Sequence edits to a minibinder against an Eggerthellaceae nitroreductase

Target nitroreductase: MTEATESKTFLEMTRDRWSVRRFSDQQISAEHMDRILEAGRNAPSACNYQPQRILVLQSDEAIATVRGVTGWAFNAPTVLLVCSDLTESWKNPDGCDSAEVDATIALDHMMMEAWECGVGSTWVRGFDERVMRKAFNVPDTWKIVALMPMGYPSEQARPSRWHFKRKSNEDLYRFL

Starting binder: MSDYDFSEEMFERFLAMLAEAGVTKADFDDVDPDSDGSHFDNVDPDVFEVTAHMASIYGLSSDEAYAFLKETKRRL

Co-folded model of the target and the binder:
Amino acid sequence: MTEATESKTFLEMTRDRWSVRRFSDQQISAEHMDRILEAGRNAPSACNYQPQRILVLQSDEAIATVRGVTGWAFNAPTVLLVCSDLTESWKNPDGCDSAEVDATIALDHMMMEAWECGVGSTWVRGFDERVMRKAFNVPDTWKIVALMPMGYPSEQARPSRWHFKRKSNEDLYRFL
Amino acid sequence: MSDYDFSEEMFERFLAMLAEAGVTKADFDDVDPDSDGSHFDNVDPDVFEVTAHMASIYGLSSDEAYAFLKETKRRL
């Protein structure tokens, strides 16, 4: 009995996923969005403080606004504006702050669940943070971490050839 | 007409990287150098990746990177 087309292991998804930057205009279904949001809600965080604060931008007005701030939103029908509340994050005694790490983990969980649903995405950090903050009235206590345009890939979407260039295990890992 | 001032060295470097990536003139077909647009909708994935790399090297905003891409198209 084959279920291979409906069920991939997490490892297989880490191999198959690529940054999608060309999207259909079809909006992400409510069912798929609910799964993506649940994955982000289940992410671990330091002391379980859950400092991630994510704006899900889907309205015509919100999409037009983000496109006015950056050209890196592509034609995505949904954009996540990923923030972290600096007043809620865990901080070690030396002043390090887990806010960005925790929000990044939540976003990564959302990215992988999106892929499982057939929803493509890309991460964007190239934008003027001050302009973005003003555009969406982001509180001063929130750190803006990233944008994630996402949607169903268009028929023309393909990975870049650079996607397949992976560093070796010897470059990335050392056993001690 | 682009309002940005890009050096000839930037274009030479970009073209060299595109050639290394196997990108051809046809891969720019969706870029309209005369448009007022500054969004990377429908840009070929390899053209995009090299453009983003140039933006990182030279500290370009998305508007500047797209203007650079349009000016490159004019030169092809």

All structures and binding effects described here were computed rather than measured, and may be mistaken.

1. Carrying asparagine in place of Ser38 and glutamine in place of His39, the binder was predicted to bind more strongly than the starting design. Gln39, in a loop, lay against target Arg67 as histidine had, and added a hydrogen bond to its backbone. That bond may explain the gain, since residue 38 only grazed target Gly71 in either form. This variant became the baseline.

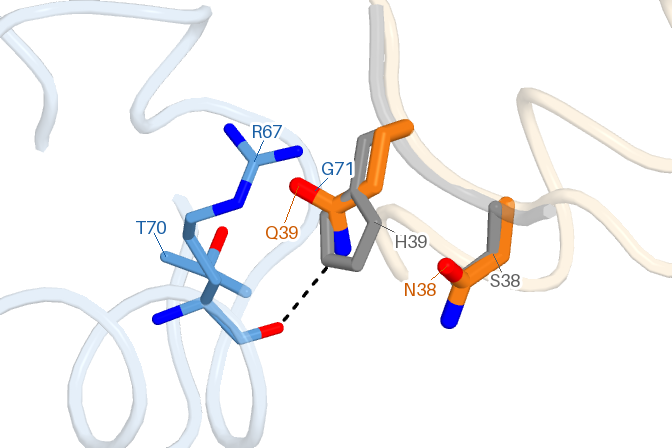
Glutamine in place of His39 and asparagine in place of Ser38 (old side chains gray, new orange), with target Arg67, Thr70 and Gly71 (blue). These views use one predicted model apiece and draw its polar contacts as dashes; a bond that most other predictions lack is treated as absent in the text.

2. With lysine in place of Asp30 and histidine in place of Gln39, predicted binding went down. The first loop edit removed a salt bridge to target Arg22, the second gave up the hydrogen bond to target Arg67, and binder Phe40 lost its backbone bond to target Gly71. Any of these losses could have contributed, and the baseline stood.

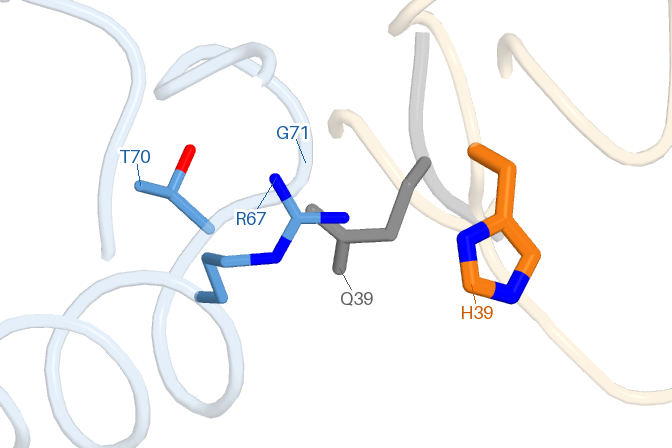
Histidine in place of Gln39, with target Arg67, Thr70 and Gly71.

3. The variant with arginine in place of His53 and phenylalanine in place of Asp63 was expected to bind far more avidly than the baseline. Neither original residue had made lasting contact. Arg53, in helix 3, now rested on target Trp162, while Phe63, in helix 4, covered target Gly68 through Gly71, where glycines plausibly let a flat ring approach the backbone. Binder Gln39 and Ser62 also gained hydrogen bonds to target Thr70. Both edits entered the baseline, although this round could not apportion the credit.

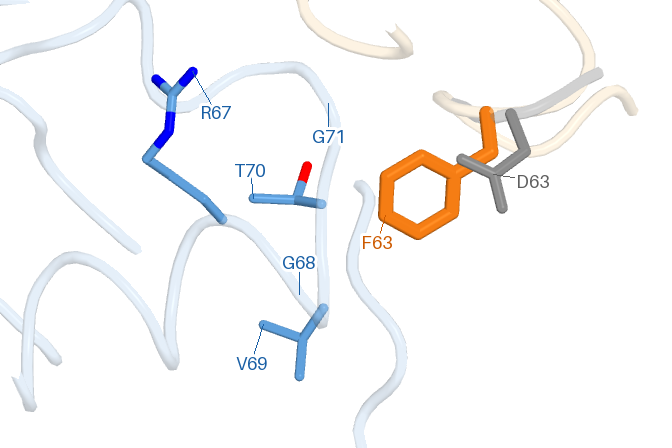
Phenylalanine in place of Asp63, with target Arg67 through Gly71.

4. Modelled with glutamate in place of Asn38 and lysine in place of Glu49, the binder seemed weaker than the baseline. Glu49, in helix 3, had formed a salt bridge with target Arg21, whereas lysine set a positive charge beside that arginine. Repulsion was a plausible cause, though Glu38, still only skimming target Gly71, could not be excluded. Neither edit was kept.

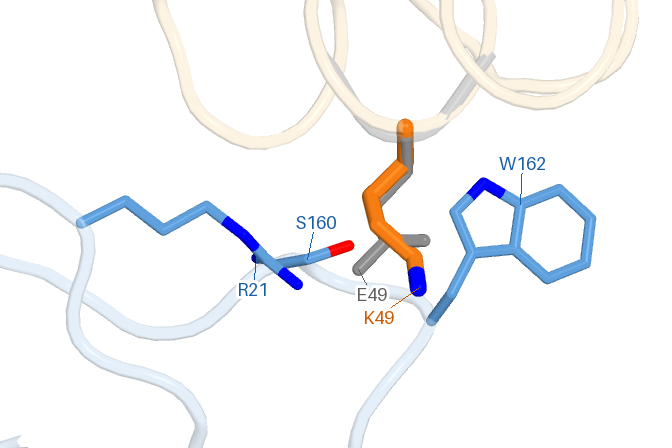
Lysine in place of Glu49, with target Arg21, Ser160 and Trp162.

5. Carrying valine in place of Phe11 and leucine in place of Phe28, the binder was predicted to be little different from the baseline. These positions, in helices 1 and 2, did not engage the target before or after. Binder Ala55 lost contact with target Trp72 at no evident cost. The baseline was retained.

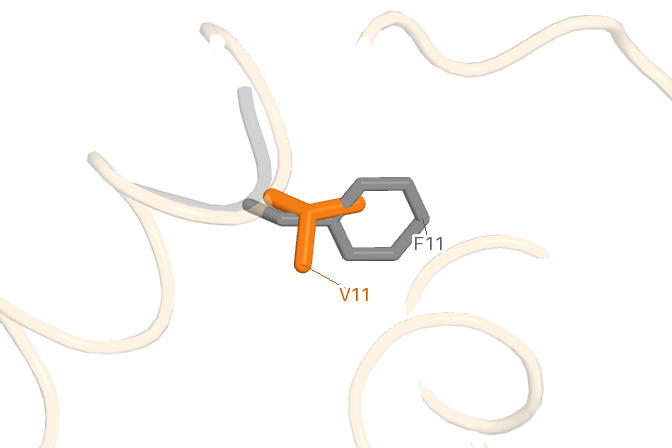
Valine in place of Phe11, with no target residue near enough to show.

6. With valine in place of Phe11 and leucine in place of Val23, computed binding stayed about level. Residue 11 remained off the interface, and loop residue 23 merely brushed target Arg161 either way. Binder Asp46 and Val50 gained contact with target Trp162, while contacts from binder Gly22 and Ala55 lapsed. The edits were not adopted.

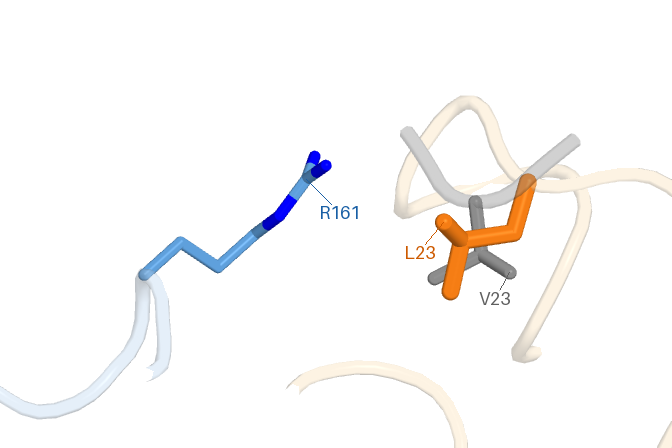
Leucine in place of Val23, with target Arg161.

7. The variant with glycine in place of Asn42 and glutamine in place of Glu64 was expected to bind about as well as the baseline. Loop residue 42 hydrogen-bonded to target Arg22 through its own backbone, which presumably made its side chain dispensable. Residue 64, in helix 4, had no stable target partner in either form. The baseline was unchanged.

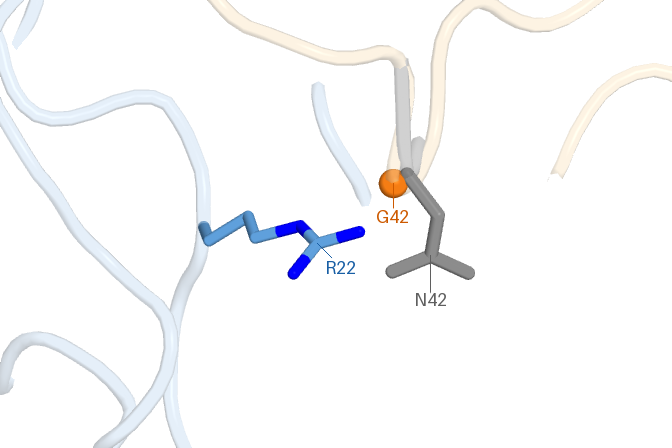
Glycine in place of Asn42, with target Arg22.

8. Modelled with lysine in place of Asp3 and isoleucine in place of Phe6, the binder seemed comparable to the baseline. Both positions lay in the N-terminal loop without persistent target contact, which may be why even a charge reversal was tolerated. Neither edit was carried forward.

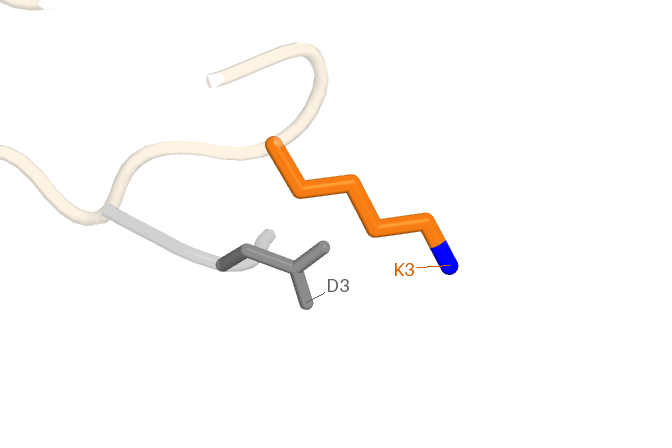
Lysine in place of Asp3, with no target residue near enough to show.

9. Carrying leucine in place of Gln39 and tyrosine in place of Phe63, the binder was predicted to be far weaker than the baseline. Leucine still touched target Arg67 and Gly71 but, lacking an amide, lost the hydrogen bonds to the target backbone at Arg67 and Thr70. Tyrosine bonded to the backbone of target Gly68 and Thr70, yet stayed closely packed only against Thr70. Hydrogen bonds from binder Asp41 to target Asn75 and binder Ser62 to target Thr70 also disappeared. The new bonds apparently could not offset these losses, and both edits were discarded.

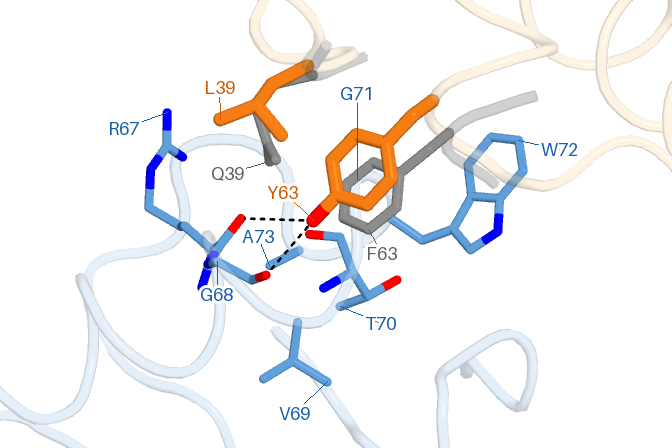
Tyrosine in place of Phe63 and leucine in place of Gln39, with target Arg67 through Ala73.

10. With glutamine in place of Arg53 and glycine in place of Ala55, predicted binding held roughly steady. These helix 3 residues largely withdrew from target Trp162 and Trp72, respectively, while binder Val50 met Trp162. This suggested, without proving, that Phe63 had mattered more than Arg53 in round 3. The baseline stood.

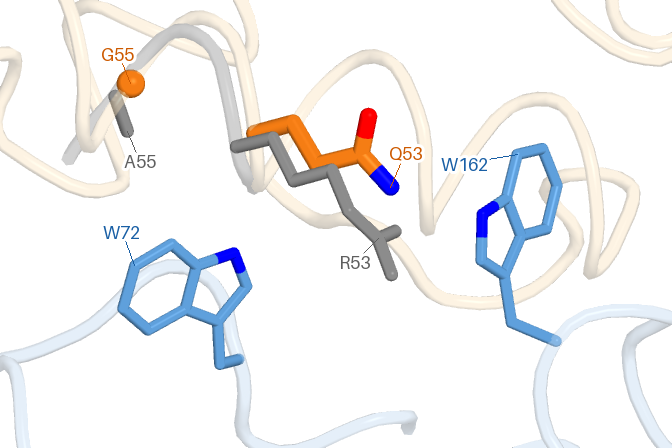
Glutamine in place of Arg53 and glycine in place of Ala55, with target Trp72 and Trp162.

11. The variant with serine in place of Asn42 and glutamine in place of Glu49 was expected to bind about as avidly as the baseline. Ser42 preserved the backbone bond to target Arg22. Gln49 remained against target Ser160 but lost the Arg21 salt bridge and the Trp162 contact. Set beside round 4, this implied that avoiding a positive charge here mattered more than keeping the bridge. Neither edit was retained.

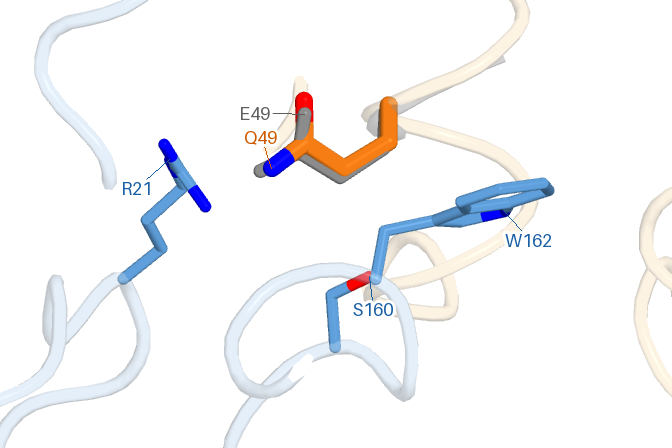
Glutamine in place of Glu49, with target Arg21, Ser160 and Trp162.

12. Modelled with glutamine in place of Gly22 and valine in place of Gln39, the binder seemed much weaker than the baseline. Loop residue 22 lost its backbone bond to target Arg161. The short, nonpolar Val39 reached only target Gly71, and binder Asp41 and Phe63 lost, respectively, a bond to target Asn75 and contact with target Gly68. The parallel with round 9 pointed to Gln39, although neither round isolated it. The edits were dropped.

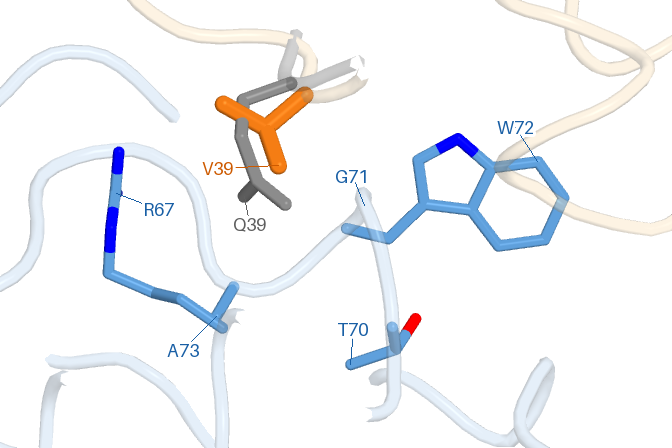
Valine in place of Gln39, with target Arg67 and Thr70 through Ala73.

13. Carrying serine in place of Phe40 and valine in place of Ala65, the binder was predicted to be weaker than the baseline. Ser40 kept the loop's backbone bond to target Gly71 but had no ring to lay against target Trp72 and Phe74. Closer contact between Val65, in helix 4, and target Trp72 apparently did not compensate. The baseline was kept.

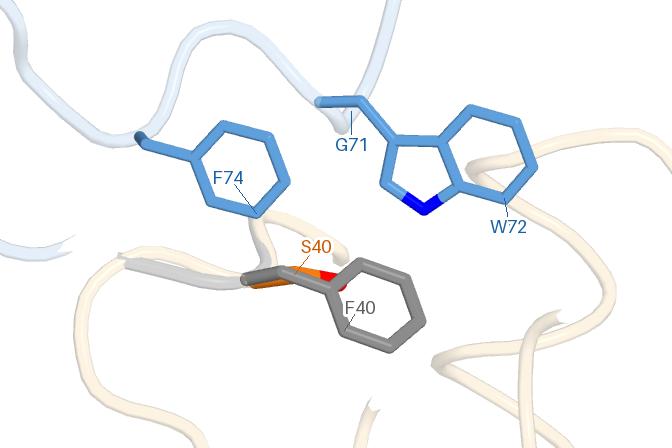
Serine in place of Phe40, with target Gly71, Trp72 and Phe74.

14. With tyrosine in place of Phe40 and threonine in place of Ser62, computed binding was essentially unchanged. Tyr40 preserved the aromatic contacts with target Trp72 and Phe74. Thr62, in helix 4, still bonded to the backbone of target Gly71, lost the bond to target Thr70 and reached target Gly126. Similar chemistry probably explained the tolerance, and neither edit was adopted.

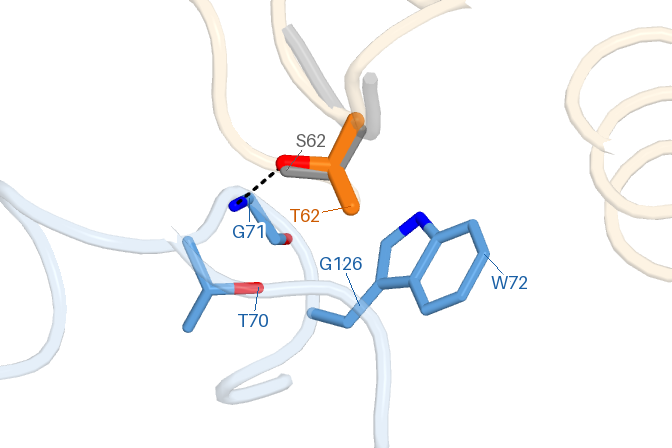
Threonine in place of Ser62, with target Thr70, Gly71, Trp72 and Gly126.

15. The variant with aspartate in place of Phe40 and asparagine in place of Phe63 was expected to bind far less avidly than the baseline. It could not be placed reliably on the target, so its contacts were unknown. Exchanging both rings for small polar groups presumably removed much of the nonpolar interface. The edits were rejected.

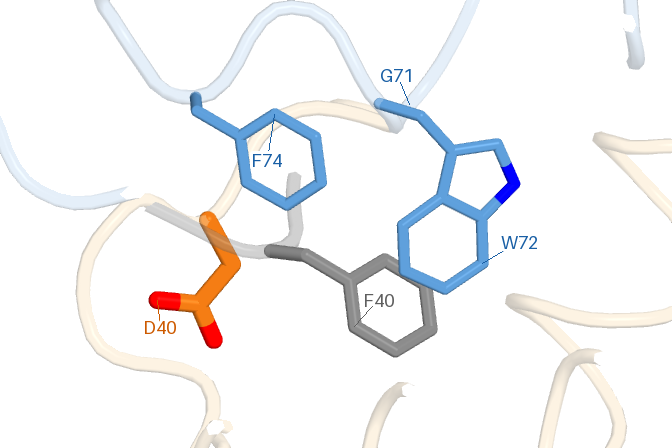
Aspartate in place of Phe40, with target Gly71, Trp72 and Phe74.

The best design came from round 3, carried Asn38, Gln39, Arg53 and Phe63, and was predicted to bind far better than the start. Its sequence was: MSDYDFSEEMFERFLAMLAEAGVTKADFDDVDPDSDGNQFDNVDPDVFEVTARMASIYGLSSFEAYAFLKETKRRL

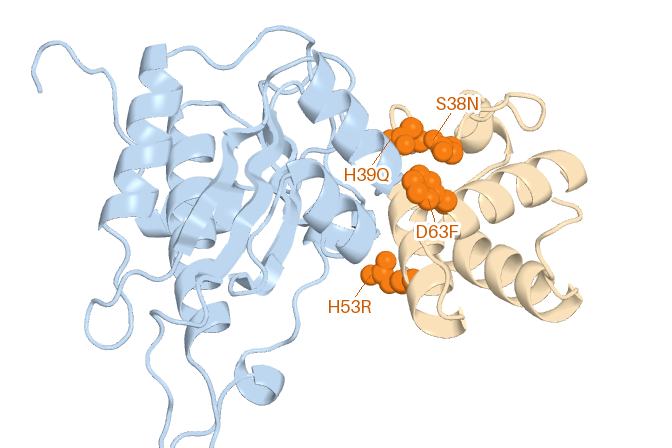
The final complex, with the target pale blue, the binder pale orange and side chains that differ from the start as orange spheres.

Although edits were always paired, the predictions favored a binder that gripped target Arg67 through Asn75 with rings and hydrogen bonds. This meant glutamine at binder position 39 to bond to the target backbone, phenylalanine or tyrosine at 40 against target Trp72 and Phe74, a small hydroxyl side chain at 62, and phenylalanine at 63 across target Gly68 through Gly71. Around this patch, binder Asp30, Asp41, Asp44, Asp46 and Glu49 paired with target arginines, though positions 41, 44 and 46 went untested and 49 tolerated glutamine. Edits away from the interface offered no predicted gain. The predictions argued against aliphatic residues at 39, small polar residues at 40 or 63, positive charge at 30 or 49, and possibly even tyrosine at 63.